# Shaping a minibinder to a bacterial amidase

A tryptophan, offering both a broad aromatic face and a hydrogen-bond donor, marks the binding site on this N-acetylmuramoyl-L-alanine amidase, an enzyme that cleaves bacterial cell walls.

Target sequence: MKIKKSIVTKNPCYTCGRTITVQGLMLHSVGCSQPDASVFFNIWNKESANVCTHAVLQADGTVLQLLPWNRRAWHCGSGKNGSGNNTHISVEMTEPATIKYTGAGSFKDLNPAATKDFVKKTYETAVELFAYLCGEYNLNPQKDGVIISHSEGHKRGIASNHGDVEHIWNKYGFTMAQFRKDVKKAMNTRKGI

Starting 63-residue minibinder: MTQEEAYELAKKKFEKGEPLTNDEGLYLYSYNKFIADLSKEKYIVQAEIDKKGNVVVTVKKKQ

All structures and binding effects here were computed, not measured, and may be mistaken. Each round altered the baseline, the best design up to that point.

The binder's second helix initially lay across the target's Ile43, Trp44 and Val51. The following loop met the target's His162, and the first strand reached its Tyr101.

## Round 1: Ser30 to Asn, Gln46 to Tyr

With Asn30 and Tyr46, predicted affinity rose, and both were kept. In the second helix, Asn30 preserved serine's hydrogen bond to the target's Trp44 and added packing against its Val51. On the first strand, Gln46 had touched the target's Tyr101 and bonded to its Gly31 backbone. Tyrosine instead lay along target residues Tyr101 to Gly103, bonding to the Thr102 backbone.

Either larger side chain may have helped by covering more surface. Elsewhere, the binder's Ser39 gained a hydrogen bond to the target's Asn161, while its Asp23 lost a salt bridge to the target's Lys46.

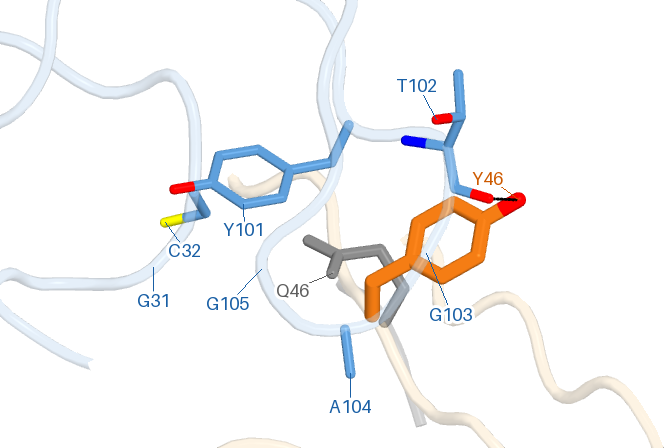
Gln46 to Tyr beside the target's Gly31 and Tyr101 to Gly103, with the old side chain gray, the new one orange and target residues blue. Each close-up shows one of several predicted models, with close polar atoms joined by dashes; the description keeps to bonds found in a majority of the models.

## Round 2: Gln3 to Glu, Lys33 to Glu, Ile35 to Gly, Leu38 to Pro

These four changes scored far below the baseline, and no reliable complex emerged. The binder's Lys33 had formed salt bridges with the target's Glu92 and Asp164, which glutamate would probably repel. Glycine also removed the side chain resting on the target's Val51, and proline could have disturbed the loop bonded to its Asn161.

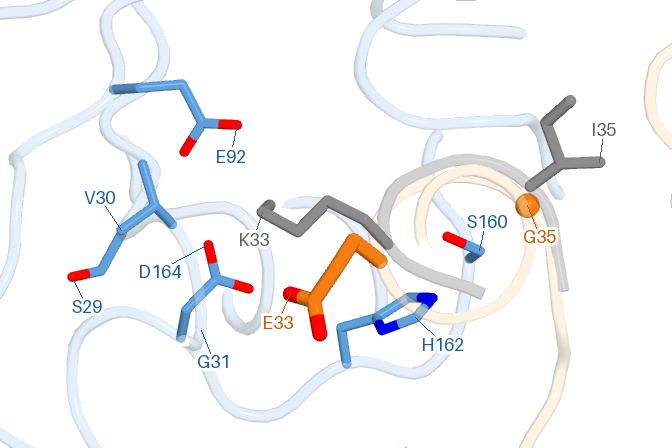
Lys33 to Glu and Ile35 to Gly near the target's Glu92, His162 and Asp164.

## Round 3: Asp23 to Gln, Ala36 to Pro, Lys60 to Gly

The trio was predicted to diminish binding sharply, leaving the binder's placement uncertain. Asp23 had only grazed the target, but the binder's Ala36 backbone had bonded to the target's His162, and its Lys60 to the target's Thr102 backbone. Proline may have distorted the loop, or glycine loosened the second strand.

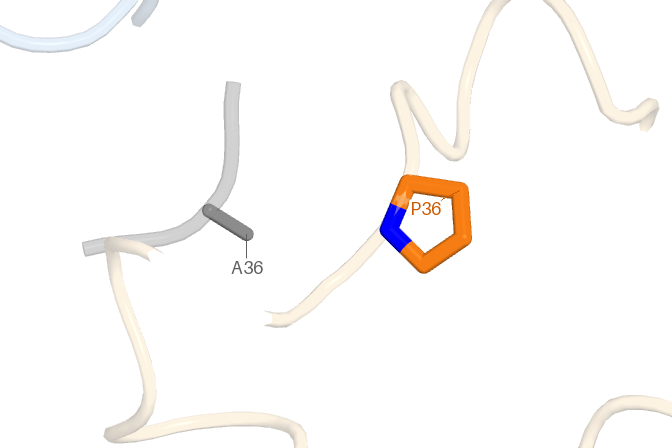
Ala36 to Pro, with the variant laid onto the earlier pose.

## Round 4: Tyr7 to Asn, Gly25 to Ala, Lys52 to Asp, Val56 to Lys

This variant outperformed the baseline in silico and replaced it. None of these positions touched the target steadily before or after, so contacts do not explain the gain. Alanine favors helices more than glycine does and might have steadied the second helix.

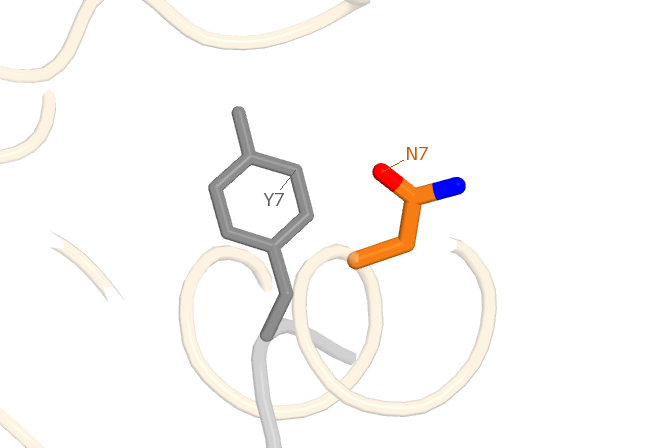
Tyr7 to Asn, with the old binder laid onto the new pose.

## Round 5: Phe34 to Trp, Ile35 to Ser

Predicted affinity was lower with Trp34 and Ser35. The binder's Phe34 had nestled among the target's Trp44, Val51, Thr53, His75 and Glu92. Tryptophan kept the backbone bonds to the target's Gly77 and Ser160 but packed only against Val51 and His75, suggesting a poorer fit. Serine gave up isoleucine's contact with the target's Val51, and the adjoining binder loop lost contacts with the target's Asn161 and His162.

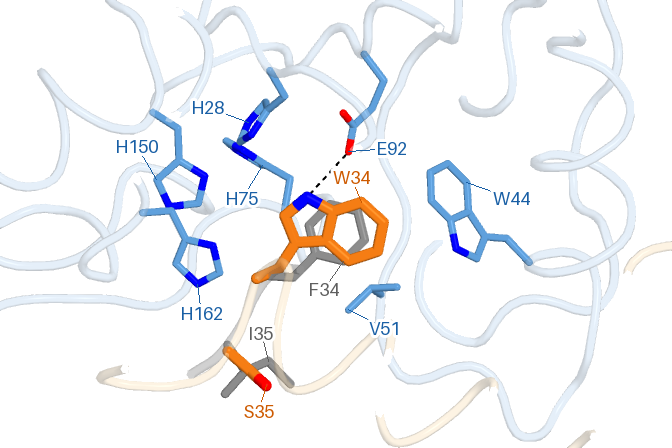
Phe34 to Trp and Ile35 to Ser among the target's Trp44, Val51, His75 and Glu92.

## Round 6: Leu26 to Ile, Lys33 to His

The design bearing Ile26 and His33 scored below the baseline. Leu26 had spanned the target's Ile43 and Lys46, whereas isoleucine, branched nearer the backbone, reached only Ile43. His33 exchanged lysine's salt bridges and its bond to the target's Ser29 backbone for packing and a hydrogen bond with the target's Glu92. Either change could have carried the cost.

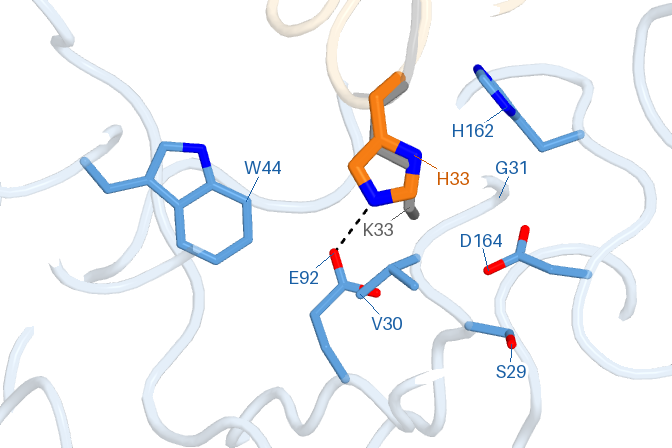
Lys33 to His near the target's Val30, Glu92 and Asp164.

## Round 7: Phe34 to Tyr, Ala47 to Arg

With Tyr34 and Arg47, predicted affinity fell steeply, and the model could not settle on a pose. Tyrosine's hydroxyl may have lacked room or a partner in phenylalanine's pocket. Arginine, however, also put bulk and charge where the binder's Ala47 had just brushed the target's Cys32.

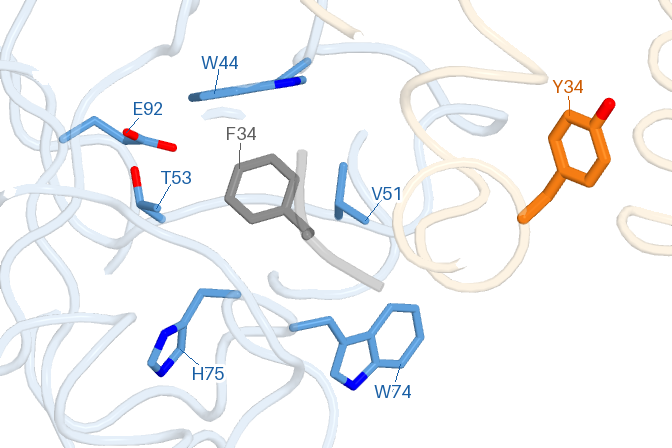
Phe34 to Tyr, laid onto the earlier pose, near the target's Trp44, Thr53 and His75.

## Round 8: Glu5 to Lys, Asn32 to Tyr, Lys33 to His

Together these changes were predicted to boost binding, and all entered the baseline. Binder position 5 stayed clear of the target. Asn32 had scarcely met the target's His162, but now the backbones of both Tyr32 and His33 bonded to it. His33 again packed against the target's Val30 and Glu92, hydrogen-bonding to the latter.

The salt bridges of Lys33 thus appeared dispensable. Since histidine featured in both a loss and a gain, its companions probably decided the outcome, here perhaps by seating the helix better against the target's His162.

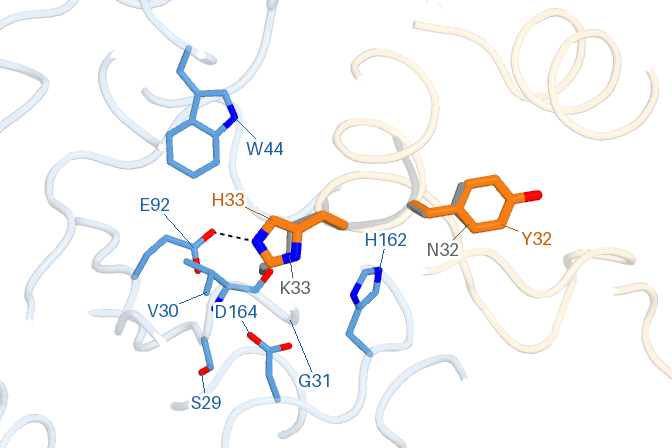
Lys33 to His and Asn32 to Tyr near the target's Val30, Glu92 and His162.

## Round 9: Tyr29 to Trp, Asn30 to Lys, Ala36 to Asp, Tyr46 to Lys

The resulting design badly underperformed in silico and had no dependable pose. Tyr29 had bonded to the target's Val30 backbone through a hydroxyl that tryptophan lacks. Lysine's side chain could neither accept a hydrogen bond from the target's Trp44, as Asn30 could, nor supply the flat ring of the binder's Tyr46. Several losses may have compounded.

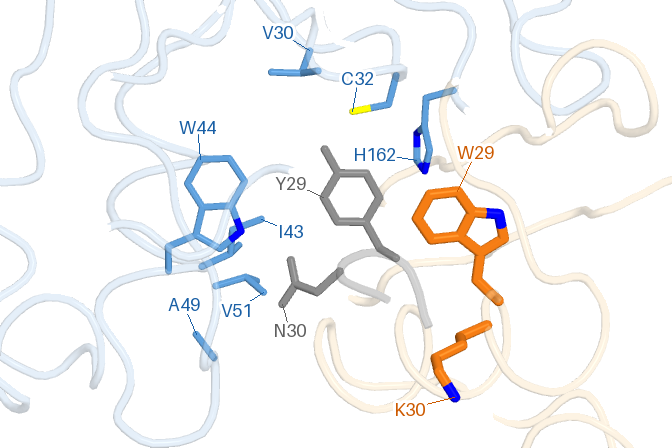
Asn30 to Lys and Tyr29 to Trp, laid onto the earlier pose, near the target's Val30, Ile43 and Trp44.

## Round 10: Leu26 to Lys, Asn30 to Phe, Asp50 to Leu, Lys51 to Leu

Predicted affinity was far lower for this set, with no convincing docking. Lys26 would bring a positive charge toward the target's Lys46, and Phe30 could not keep the hydrogen bond to its Trp44. These seemed likelier causes than binder positions 50 and 51, which had only skimmed the target's Gln34 and Val39.

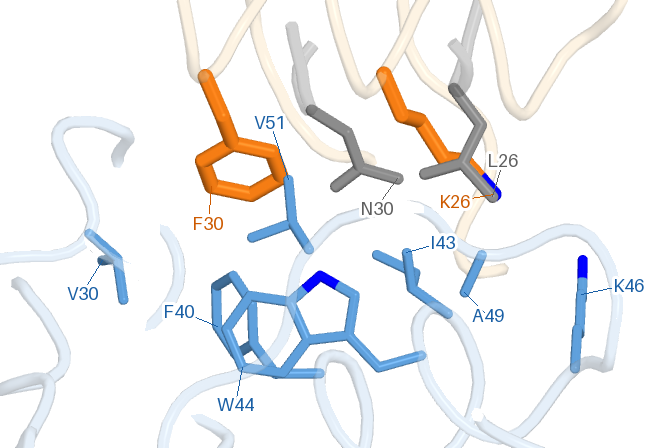
Asn30 to Phe and Leu26 to Lys near the target's Ile43, Trp44 and Lys46.

## Round 11: Tyr32 to Phe, Ala36 to Met, Asp37 to Glu

The three changes scored below the baseline. Phe32 retained the backbone bond to the target's His162, but Met36 lost its own, and Glu37 drifted off the target's Asn161. The binder's Ile35 and Leu38 also lost contacts, suggesting that longer side chains had unseated the loop.

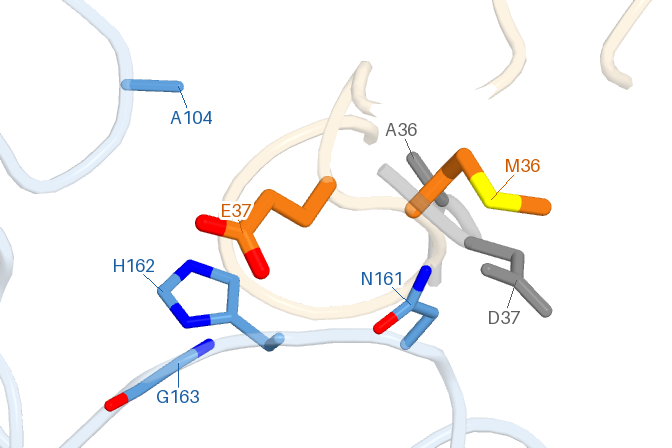
Asp37 to Glu and Ala36 to Met near the target's Asn161 and His162, with the old binder laid onto the new pose.

## Round 12: Asp23 to Glu, Tyr32 to Leu, Glu48 to Gln

Predicted affinity fell with this combination. Leu32 still bonded through its backbone to the target's His162, and binder positions 23 and 48 remained marginal, so local contacts explained little. Elsewhere, the binder's Ile35 and Asp37 lost packing and its Tyr46 lost the bond to the target's Thr102.

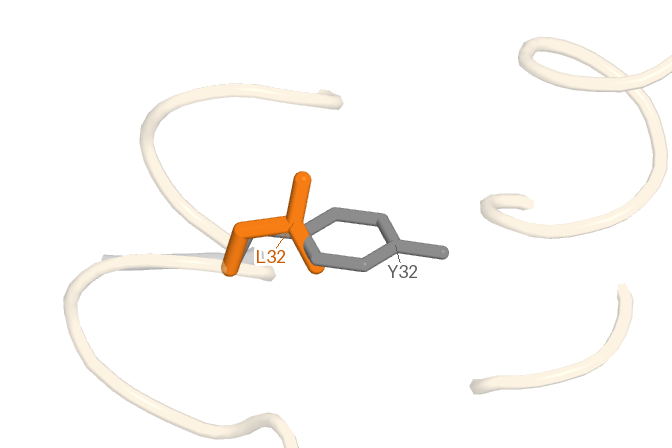
Tyr32 to Leu, with no target residue close enough to be drawn.

## Round 13: Tyr29 to His, Tyr32 to His, Tyr46 to Asn

Replacing these tyrosines was predicted to diminish binding greatly. His29 lost both the bond to the target's Val30 and the packing on its Ile43, while His32 kept its backbone bond. Asn46 still touched the target's Tyr101 and Gly103 and bonded to the Tyr101 backbone, but left Thr102. The shorter side chains at binder positions 29 and 46 probably could not match tyrosine's reach.

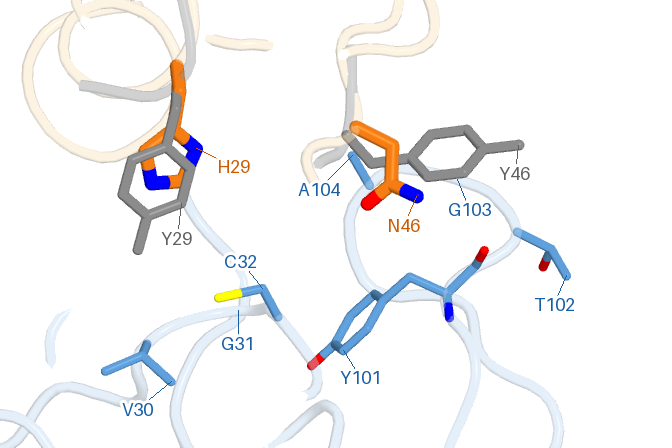
Tyr46 to Asn and Tyr29 to His near the target's Val30 and Tyr101 to Gly103.

## Round 14: Met1 to Trp, Tyr46 to Thr, Glu48 to Asp, Asp50 to Tyr

This design underperformed the baseline in silico. Like asparagine, Thr46 touched the target's Tyr101 and Gly103 but missed Thr102, a plausible cost. Asp48 and Tyr50 offered little contact. New packing of Trp1 on the target's Val51, and of the binder's Ile49 and Lys51 on the target's Val39, apparently did not compensate.

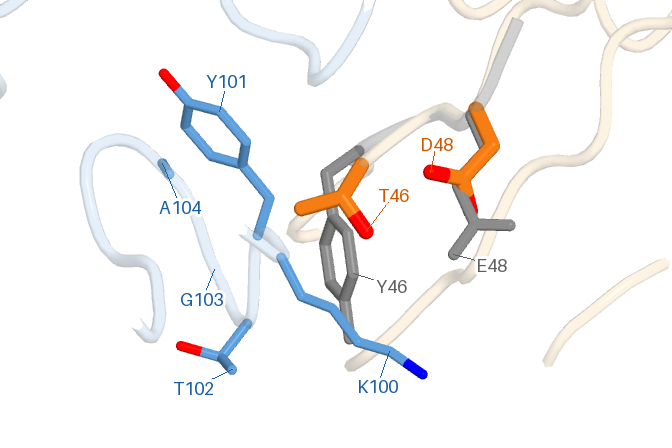
Tyr46 to Thr and Glu48 to Asp beside the target's Lys100 to Ala104.

## Round 15: Phe34 to Lys, Asp37 to Glu

The pair scored far below the baseline and yielded no credible complex. Lysine offered a flexible, charged chain to a pocket that had held an aromatic ring. Glu37 had appeared in round 11 with a milder loss, which made Lys34 the stronger suspect.

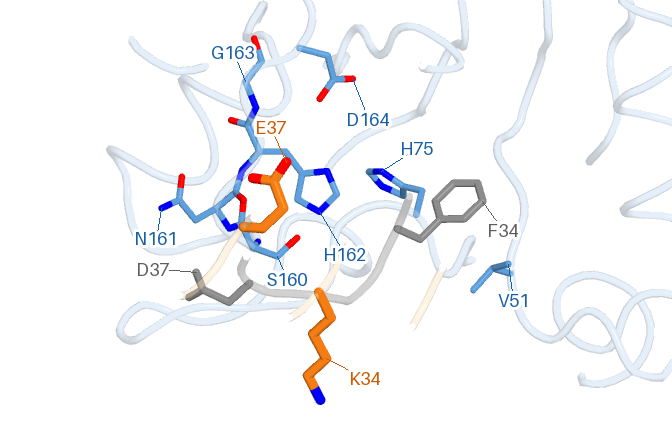
Phe34 to Lys and Asp37 to Glu, laid onto the earlier pose, near the target's Val51, His75 and Asn161.

## Round 16: Ala36 to Ser, Asp37 to His, Ser39 to Gln, Ile49 to Thr

Predicted affinity fell a long way with these changes, and the binding mode became unclear. Three altered the loop that had followed the target's Asn161 and His162. The binder's Ile49 had packed against the target's Cys32 and Ile43, a nonpolar patch probably less suited to threonine.

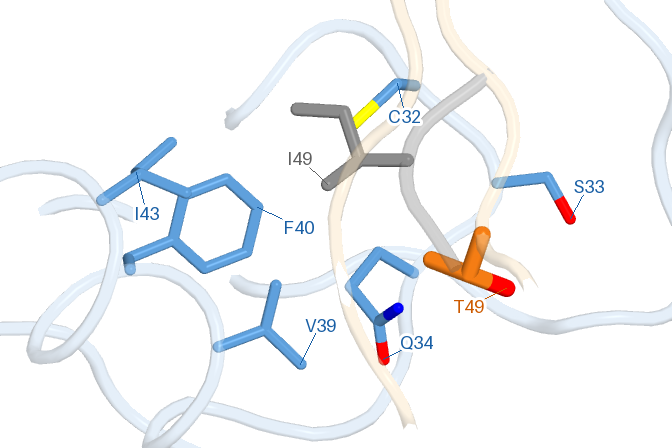
Ile49 to Thr near the target's Cys32, Gln34 and Ile43.

## What the predictions favored

The best design came from round 8 and included the changes of rounds 1 and 4. It scored far above the start, with a confidently modelled interface.

Final sequence: MTQEKANELAKKKFEKGEPLTNDEALYLYNYYHFIADLSKEKYIVYAEIDKDGNVKVTVKKKQ

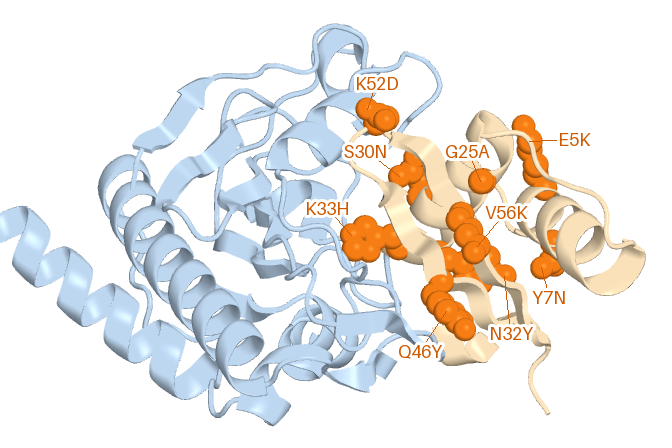
The final complex, with the target pale blue, the binder pale orange and side chains that differ from the start as orange spheres.

Because changes always came in groups, preferences at single positions remained inferences. The predictions favored phenylalanine at binder position 34, in the pocket beside the target's Trp44 and His75, and a small hydrogen-bond acceptor, Asn30, facing that tryptophan. They favored binder tyrosines at 29 and 46, where a ring could pack while bonding to the target's backbone. The binder's aliphatic Leu26 and Ile49 suited the target's Ile43, as Ile35 suited its Val51.

Toward the target's Glu92, lysine or histidine served at binder position 33. The binder's Tyr32 and its Ala36 to Ser39 loop held the target's Asn161 and His162, largely through backbone bonds. The predictions argued against an acid at binder position 33, extra bulk or charge at 34, shorter side chains at 29 and 46, and proline or larger residues in that loop.